# Changing an antibody Fv against isonitrile hydratase

The target is bacterial isonitrile hydratase: MAKQKKAAVLIYPDFSNYEMSIAAAIFKNFEKEIVVFSAEKIPVDSEEGFHFIPDKTFEEFDIKEYDCLILPGMWCFPNVIEDERYIDFLRQFKGNKDITIGSISSSPILLAKAGVLEGRKYCVGLFEEDIDEYSFLNRNDIIKAPLVTDGNIITAFGSAYREFAIAVAQKLGFDCKEDWFSGIKKPIRPEDYTFYRIAEK

The starting Fv, numbered sequentially along each chain, is: VH: QVQLQQWGAGLLKPSETLSLTCAVYGGSLSGSLWSWIRQPPGKGLEWIGEIYRKNRTNYNPSLKSRVTMSVDTSKNQFSLKVSSVTAADTAVYFCARTRGSSREMDVWGKGTTVTVSS VL: QSVLTQPPSASGTPGQRVSISCSGSSSSIRSYMVWWYQQLPGTAPKLLIFFNIFRPSGVPDRFSGSKSGTSASLAISGLRSEDEADYYCAAMDRFSFLWVFGTGTKVTVL

The predicted pose of the binder on its target:
Amino acid sequence: MAKQKKAAVLIYPDFSNYEMSIAAAIFKNFEKEIVVFSAEKIPVDSEEGFHFIPDKTFEEFDIKEYDCLILPGMWCFPNVIEDERYIDFLRQFKGNKDITIGSISSSPILLAKAGVLEGRKYCVGLFEEDIDEYSFLNRNDIIKAPLVTDGNIITAFGSAYREFAIAVAQKLGFDCKEDWFSGIKKPIRPEDYTFYRIAEK
Amino acid sequence: QVQLQQWGAGLLKPSETLSLTCAVYGGSLSGSLWSWIRQPPGKGLEWIGEIYRKNRTNYNPSLKSRVTMSVDTSKNQFSLKVSSVTAADTAVYFCARTRGSSREMDVWGKGTTVTVSS
Amino acid sequence: QSVLTQPPSASGTPGQRVSISCSGSSSSIRSYMVWWYQQLPGTAPKLLIFFNIFRPSGVPDRFSGSKSGTSASLAISGLRSEDEADYYCAAMDRFSFLWVFGTGTKVTVL
């Protein structure tokens, strides 16, 4: 059997854990290995107040072992964008068309600074005032839509974190349905919440 | 390098309207936020508000009923008006450039002293 | 309507470390990022620290910022006579983007 390649998930100070949680759940459902990377192997706090320990540092990354890269958003993005260790790591993906890259909320700014989004259409979850500040964010390439797919790169607003997870998983070839993790739909019907282990004959 | 030059009437009577102007040199108004801050004699700094482009403003709630900010893109200037002034409005008024992302006020005018007579 | 409280004064001799606190209630400062400004006598304020801990280019590394829950702090190590100034913290609400300056601290170099 061919060995399935891994998904790399980046974390950085104040990252938005919830934005990647559905993608992680889908990956585990399909037995996709997830490896968490950061600049240092020390605890990283999410914006929600969870404490994460990265599995590996960027120096331990071997691109041949991975077919997916996930970047969650971060509230205090200047902290991360000014740390060249994150940007230098991302530069290796410039021009790469083989690895699926999912970048949600504010995190497309990291890809843009690293040159990964050159020639691509994308969305980015930043205020207009923020976009004005960074010349490497070319407004002609920014699409005002909740999710944008351009070849191997998927970008999305944080509010589309469910659709983002599904789009990334489908790009990787996983058979996940578009209605997975859907919210409450009305009218509420008891039969939709009645489950049996044993199928009817 | 961006530089700010500010001017306006320095002596007012109660109930008049304070009007200050700040000119931007070495850069354009587009792409930044533009702020006004004041400092009463011997006291601390008070943020008055900011303007982005022409029509997006954010004002200190304690002052917003009396404050108007505007932009003149043809002259590369932005302005502050404070209506119905009293002695409490006596202060040095500063204009400043505010960065969009890191939010700091990184370039300041030299200040304009405004005195409201009793 | 938020208030950021600073001590009215602080002092030290050359070479000492001086710290300035900036505090509010636990609910008022928790969602805020903190900036620090230096104002030399008769001049406009100058930015020292942004986003709690970062120094802009040209600010000496003897100035440092920190933030813990309900309070923030500016530290000046290796105090010099040119550091005699007023120091203001400022915070911006992450949701309303409203600015508040702290009450100010006069640092005297003895």
């Amino acid at each position: 059997m061919a060995k399935q390649k891994k998904a790399a998930v980046l974390i950085y100070p104040d990252f938005s854990n919830y934005e990647m949680s559905i993608a992680a759940a889908i990956f585990k459902n399909f037995e996709k290995e997830i490896v968490v990377f950061s600049a240092e192997k020390i605890p990283v706090d999410s914006e929600e107040g969870f404490h994460f320990i990265p599995d590996k540092t960027f120096e331990e990354f071997d691109i041949k072992e991975y077919d997916c890269l996930i970047l969650p958003g971060m509230w205090c993005f200047p902290n991360v964008i000014e740390d060249e260790r994150y940007i230098d790591f991302l530069r290796q993906f410039k021009g790469n068309k083989d690895i699926t890259i999912g970048s949600i909320s504010s995190s497309p700014i990291l890809l843009a600074k690293a040159g990964v989004l050159e020639g691509r259409k994308y969305c980015v979850g930043l205020f207009e005032e923020d976009i004005d500040e960074y010349s490497f964010l070319n407004r002609n390439d920014i699409i005002k839509a909740p999710l944008v797919t351009d070849g191997n790169i998927i970008t999305a607003f944080g509010s589309a974190y469910r659709e983002f997870a599904i789009a990334v998983a489908q790009k990787l070839g996983f058979d996940c349905k578009e209605d997975w993790f859907s919210g409450i739909k009305k009218p509420i019907r008891p039969e939709d919440y009645t489950f049996y282990r044993i199928a009817e004959k | 390098q961006v530089q700010l030059q500010q001017w306006g009437a320095g002596l007012l009577k109660p109930s008049e309207t304070l009007s200050l102007t700040c000119a931007v040199y070495g850069g354009s108004l587009s792409g930044s936020l533009w702020s006004w801050i004041r400092q009463p004699p011997g006291k601390g700094l008070e943020w008055i508000g900011e303007i982005y482009r022409k029509n997006r403003t954010n004002y200190n709630p304690s002052l917003k009923s009396r404050v108007t900010m505007s932009v003149d893109t043809s002259k590369n200037q932005f302005s502050l008006k404070v209506s119905s002034v009293t002695a409490a409005d006596t202060a040095v008024y500063f204009c400043a450039r505010t960065r969009g992302s890191s939010r700091e006020m990184d370039v300041w005018g030299k200040g304009t002293t405004v005195t409201v007579s009793s | 309507q938020s208030v950021l409280t600073q001590p009215p004064s602080a002092s030290g001799t050359p070479g000492q470390r001086v710290s300035i606190s900036c505090s509010g209630s636990s609910s008022s400062i928790r969602s805020y990022m903190v900036w620090w400004y230096q104002q030399l006598p008769g001049t406009a304020p100058k930015l020292l620290i942004f986003f709690n801990i970062f120094r802009p280019s040209g600010v000496p590394d003897r100035f440092s910022g920190s933030k813990s829950g309900t309070s923030a702090s500016l530290a000046i190590s290796g105090l010099r006579s040119e550091d005699e100034a007023d120091y203001y913290c400022a915070a911006m609400d992450r949701f309303s983007f409203l600015w508040v300056f702290g009450t100010g601290t006069k640092v005297t170099v003895l």

All structures and shifts in binding described here come from prediction, not from measurement.

## VH G100S

What happens when a glycine in CDR-H3 becomes serine?

VH G100S makes predicted binding stronger. The glycine offers only a backbone hydrogen bond to target E133. Serine keeps it, rests against target E129 and D130, and hydrogen-bonds to D130, while neighbouring VH S101 gains bonds to D130 and E133. A small hydroxyl donor seems to suit this acidic helix. The variant becomes the template, the best design so far, on which further changes are made.

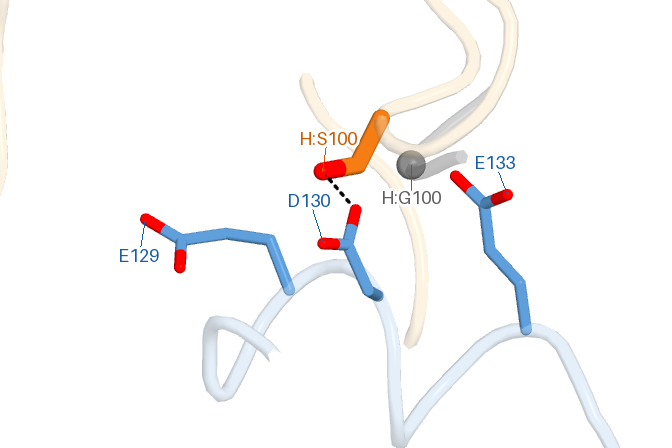
VH G100S beside target E129, D130 and E133, with the old side chain gray, the new one orange and the target blue. Dashes in these pictures mark polar contacts in a single prediction; a bond that most other predictions lack is treated as absent in the text.

## VL M33D

How does aspartate compare with methionine in CDR-L1?

With VL M33D, predicted binding is about the same. Methionine lies against target W75 and C76, whereas the shorter, charged aspartate only grazes W75. The methionine's packing therefore appears to contribute little, and the template stays.

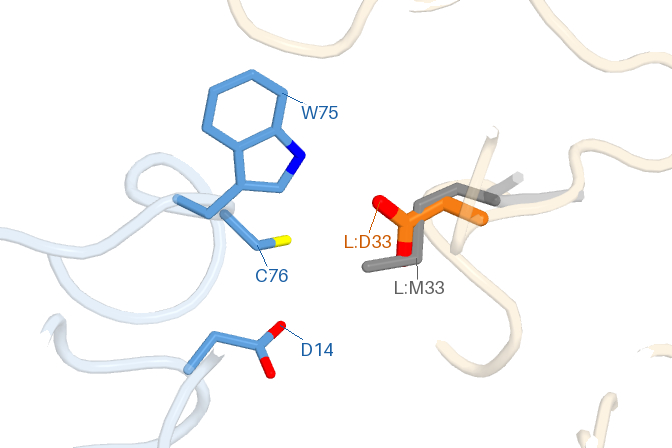
VL M33D near target D14, W75 and C76.

## VH R99N and VL R94N

What if an arginine in each CDR3 becomes asparagine?

VH R99N with VL R94N gives much weaker predicted binding. In the template, VH R99 leans on target E133, and VL R94 touches target W75 and forms a salt bridge with E47. The variant cannot be placed reliably on the target. Losing reach and positive charge near acidic residues is a plausible cause, though neither change is tested alone.

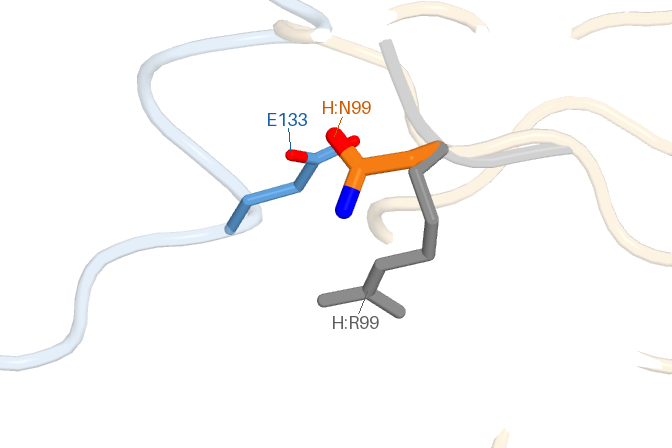
VH R99N, overlaid on the template's pose, beside target E133.

## VH L33R and VH R103I

What follows when CDR-H1 gains an arginine and CDR-H3 gives one up?

Predicted binding is far weaker for VH L33R with VH R103I. The original leucine sits against target E129, while VH R103 merely brushes target F127. Arginine might seem a natural partner for E129, but no dependable complex emerges. Its size may outweigh its charge, although the isoleucine could also be responsible.

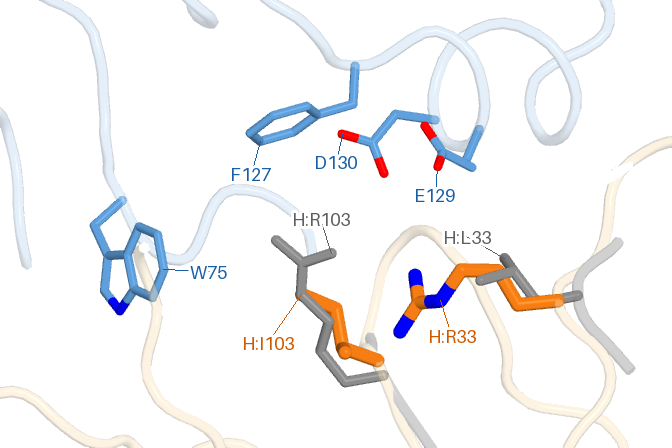
VH L33R and VH R103I with target W75, F127, E129 and D130.

## VH S100T and VL F54N

How does the Fv fare with threonine in CDR-H3 and asparagine in CDR-L2?

Together, VH S100T and VL F54N make predicted binding much weaker. The serine fits against target E129 and D130, and the phenylalanine against target N79; where their replacements sit is uncertain. Threonine retains a hydroxyl, but its extra methyl may crowd the helix. Loss of the VL ring may contribute too.

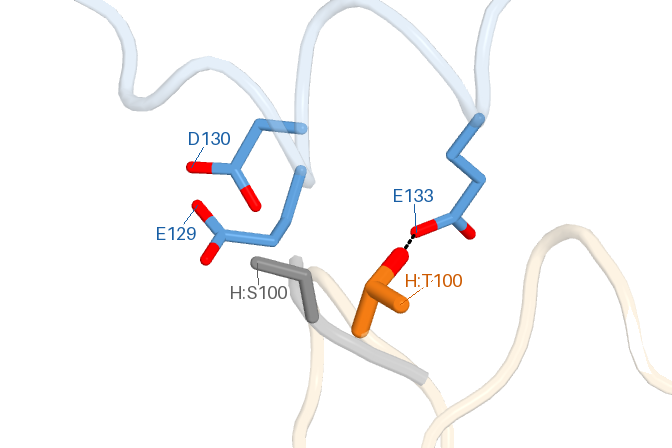
VH S100T beside target E129, D130 and E133.

## VH G31N and VH S100K

What comes of placing asparagine in CDR-H1 and lysine by the acidic helix?

VH G31N with VH S100K is predicted to bind far more weakly. VH G31 only skims target D132 and E133, whereas VH S100 hydrogen-bonds to D130 and E133. The variant has no trustworthy pose to inspect. Lysine complements the local charge but may be too long for the serine's place, and the asparagine's role is unresolved.

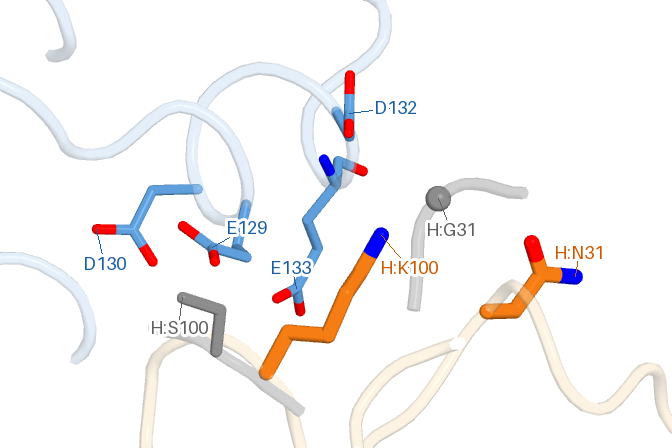
VH S100K and VH G31N with target E129, D130, D132 and E133.

## VH S102T and VL R94K

What do conservative changes in both CDR3 loops do?

VH S102T and VL R94K leave predicted binding essentially unchanged. Threonine meets target P78 more fully than serine does, and VH S101 now reaches it too. Lysine stays against target W75 but loses the salt bridge to E47, and VL M33 parts from target C76. These shifts may cancel or simply be minor, and the template is retained.

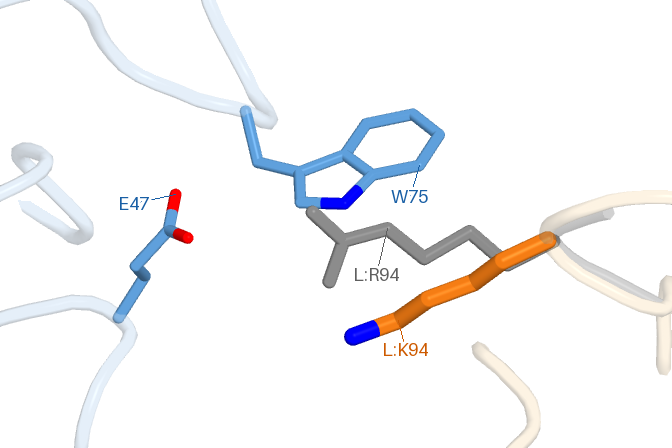
VL R94K with target E47 and W75.

## VH R99K and VH S100R

What if adjacent CDR-H3 positions become lysine and arginine?

Much weaker predicted binding follows VH R99K with VH S100R. The template uses these positions to engage target E129, D130 and E133, while the variant finds no convincing placement. Every variant that enlarges VH S100 fares this way, which suggests limited room, though each carries a second change.

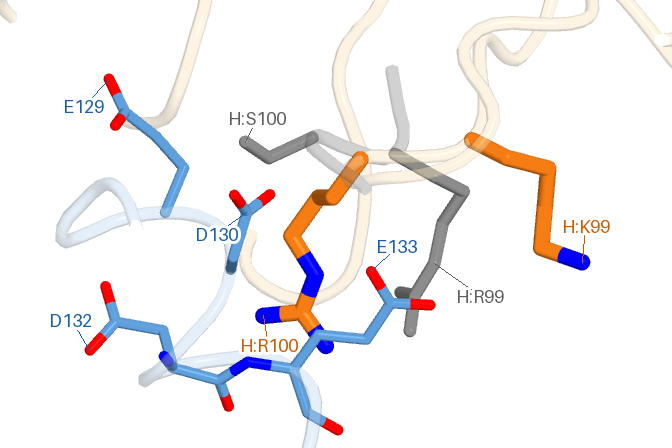
VH S100R and VH R99K near target E129, D130, D132 and E133.

## VH Y52D and VL R94F

How does the design respond to aspartate in CDR-H2 and phenylalanine in CDR-L3?

With VH Y52D and VL R94F, predicted binding is far weaker. The tyrosine lies along target E129 and D132 and hydrogen-bonds to D132, so an aspartate there would probably be repelled. Phenylalanine also cannot reproduce the arginine's salt bridge to target E47. The modelled complex is too uncertain to confirm either explanation.

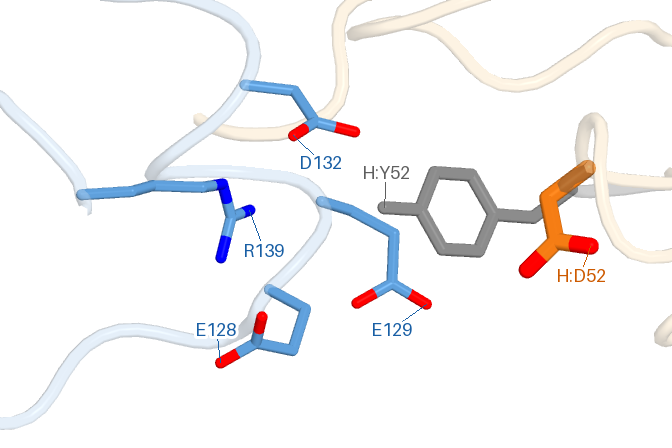
VH Y52D, overlaid on the template's pose, with target E128, E129, D132 and R139.

## VH S102G and VL F54S

What is the effect of smaller residues in CDR-H3 and CDR-L2?

Predicted binding holds roughly steady with VH S102G and VL F54S. Glycine, like the serine before it, has only a glancing contact with target P78. VL S54 replaces the ring's packing against target N79 with a hydrogen bond. The ring thus seems dispensable in this template, which stays in place.

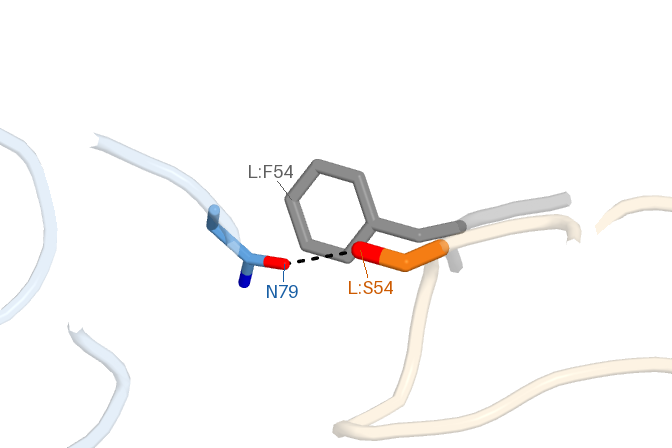
VL F54S beside target N79.

## VH S101G and VL I53K

What happens with glycine in CDR-H3 and lysine in CDR-L2?

VH S101G with VL I53K makes predicted binding much stronger. The isoleucine has no consistent partner, but lysine forms a salt bridge with target D14. Next door, VL F54 gains packing against target P13, D14 and C76, while VL M33 loses C76.

Glycine gives up the serine's contacts with target F77, D130 and Y134, keeping only a backbone bond to E133. The new charge pair and better seated ring may explain the gain, and glycine may let its loop relax, but their shares cannot be separated. Both changes enter the template.

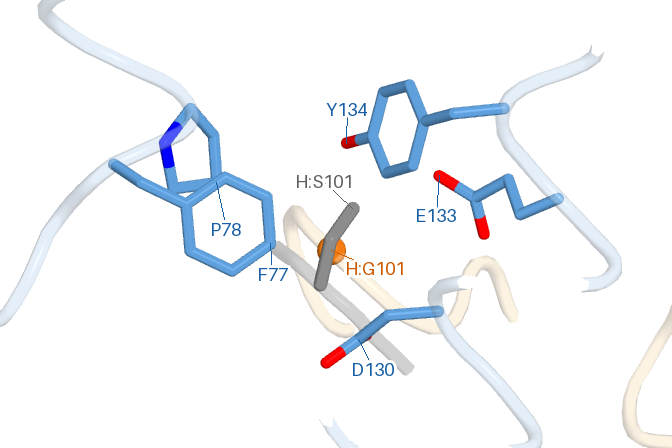
VH S101G among target F77, P78, D130, E133 and Y134.

## VH G101S and VL F54Y

What if the serine returns while the CDR-L2 ring acquires a hydroxyl?

Predicted binding is weaker with VH G101S and VL F54Y. Serine touches target F77, P78 and Y134 and hydrogen-bonds to E133 and Y134. Tyrosine preserves the ring's packing and adds a bond to target D14, while VH S100 stops packing against E133. These mostly added contacts do not explain the result, a reminder that a busier interface need not be a better one.

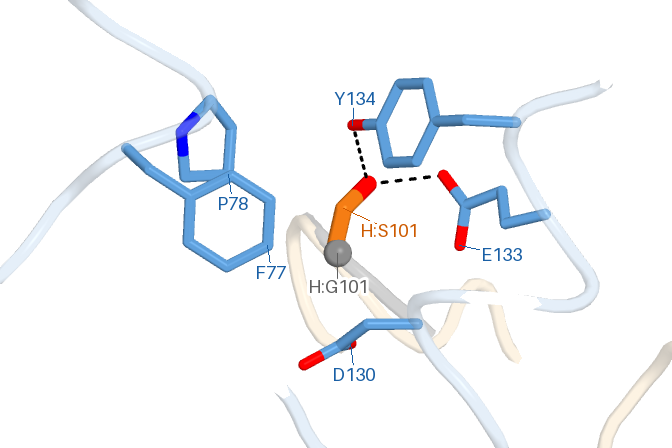
VH G101S among target F77, P78, D130, E133 and Y134.

## VH L33R and VH G101R

How do arginines in CDR-H1 and CDR-H3 affect the design?

The pairing of VH L33R and VH G101R yields far weaker predicted binding. In the template, the leucine meets target E129 and the glycine's backbone bonds to E133; neither arginine can be located with confidence. Bulk may again outweigh charge. Both variants containing VH L33R fare poorly, though neither isolates it.

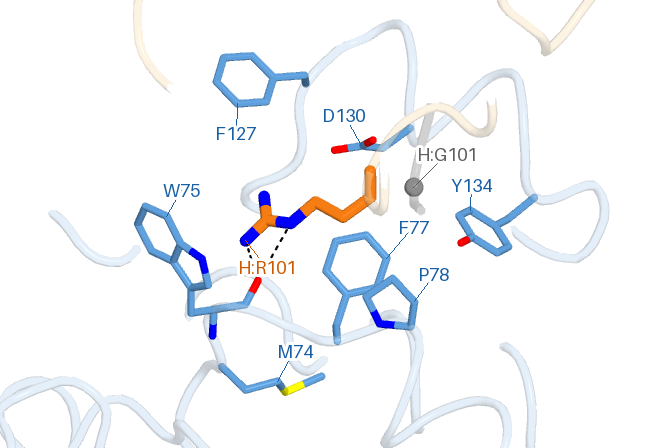
VH G101R with target residues including W75, F77, F127, D130 and Y134.

## VH Y52R and VL F54T

What results when aromatic residues in the CDR2 loops become arginine and threonine?

VH Y52R with VL F54T gives weaker predicted binding. Arginine trades the tyrosine's hydrogen bonds to target D132 and the E128 backbone for salt bridges to E129 and D132, but approaches positively charged target R139. Threonine hydrogen-bonds to target N79 and forfeits the ring's packing with P13, D14 and C76.

VL K53 also loses its bridge to D14. Gains elsewhere, including a bridge from VL R94 to target E47, apparently fail to compensate. The ring may matter more once VL K53 is present.

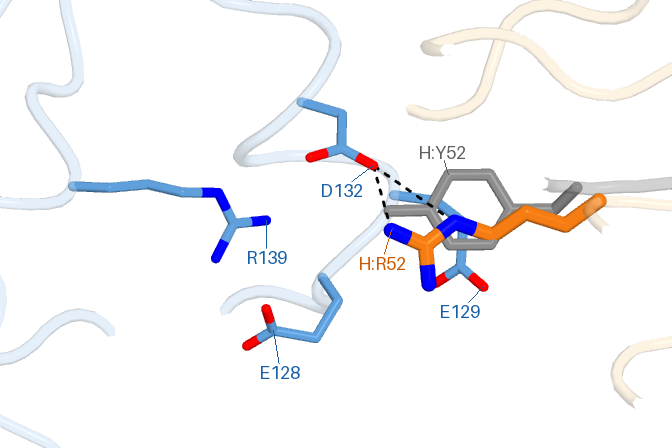
VH Y52R near target E128, E129, D132 and R139.

## VH R53K and VH R103Y

What if arginines in CDR-H2 and CDR-H3 become lysine and tyrosine?

Stronger predicted binding results from VH R53K with VH R103Y. Lysine keeps the salt bridge to target D132 without the arginine's close approach to target R139. Tyrosine lightly touches target F127, whereas VH R103 has no stable contact. The VH G101 backbone bond moves from target E133 to D130, and VH S100 loses its packing against D130. Reduced repulsion is a reasonable explanation, though the tyrosine may help as well. Both changes join the template.

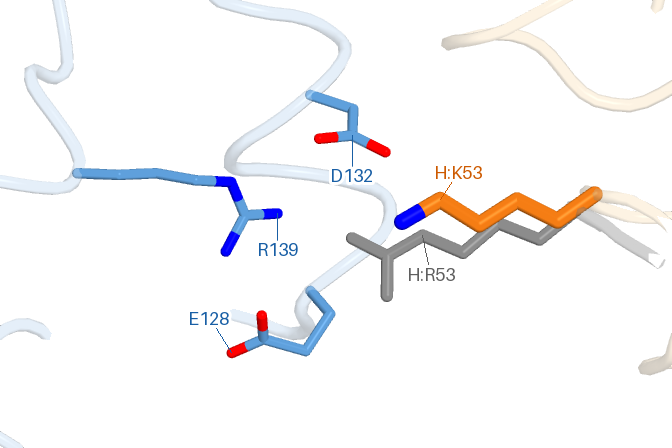
VH R53K with target E128, D132 and R139.

## VH N58L

How does leucine compare with asparagine farther along CDR-H2?

VH N58L makes no appreciable difference to predicted binding. Neither side chain maintains contact with the target, which probably explains why going from polar to hydrophobic matters so little. The template keeps its asparagine.

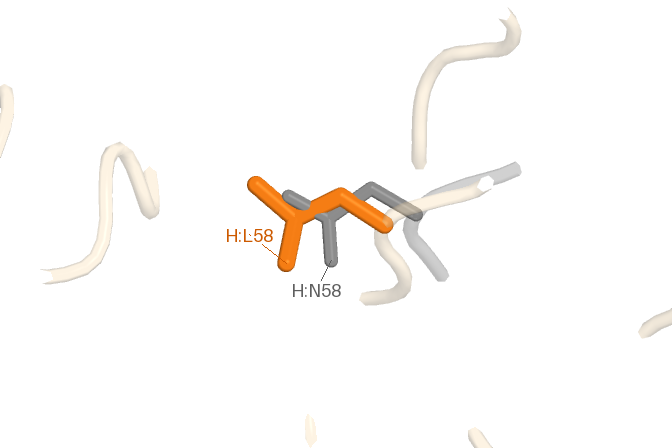
VH N58L, with no target residue near enough to be drawn.

## The design with VH R53K, G100S, S101G, R103Y and VL I53K

The last template is the best overall, with a confidently modelled interface and much stronger predicted binding than the starting Fv.

Its sequence is: VH: QVQLQQWGAGLLKPSETLSLTCAVYGGSLSGSLWSWIRQPPGKGLEWIGEIYKKNRTNYNPSLKSRVTMSVDTSKNQFSLKVSSVTAADTAVYFCARTRSGSYEMDVWGKGTTVTVSS VL: QSVLTQPPSASGTPGQRVSISCSGSSSSIRSYMVWWYQQLPGTAPKLLIFFNKFRPSGVPDRFSGSKSGTSASLAISGLRSEDEADYYCAAMDRFSFLWVFGTGTKVTVL

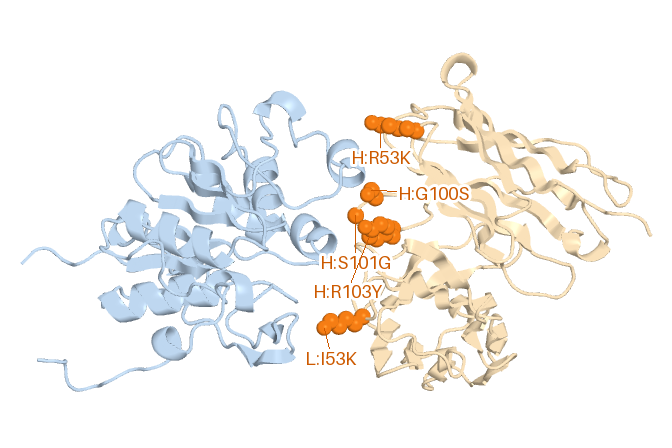
The whole final complex, with the target pale blue, the Fv pale orange and side chains that differ from the start as orange spheres.

Along the target's acidic helix, from E128 to E133, the predictions favor fit as well as charge. VH L33 rests on E129, VH Y52 hydrogen-bonds to D132, and VH K53 and VH R99 form salt bridges with D132 and E133, respectively. A small donor, serine, at VH 100 is the only improvement shown by a single change. Glycine accompanies it at VH 101 in the best designs.

Around target P13, D14 and W75 to N79, the predictions favor aromatic packing beside a well placed positive charge. VL K53 pairs with D14, while VL F50, F51 and F54 cover the neighbouring surface. VL R94 meets target W75, VL F97 meets F127, and VL S57 hydrogen-bonds to E82. VL 33, VH 58 and VH 102 tolerate the changes tried, and VL 94 accepts lysine.

The predictions argue against enlarging VH 100 or 101, placing arginine at VH 33, replacing VH Y52, removing both VH R99 and VL R94, or bringing positive charge close to target R139. These cautions rest on paired changes, but together they suggest that an acidic surface rewards a basic side chain only where it has room and a suitable partner.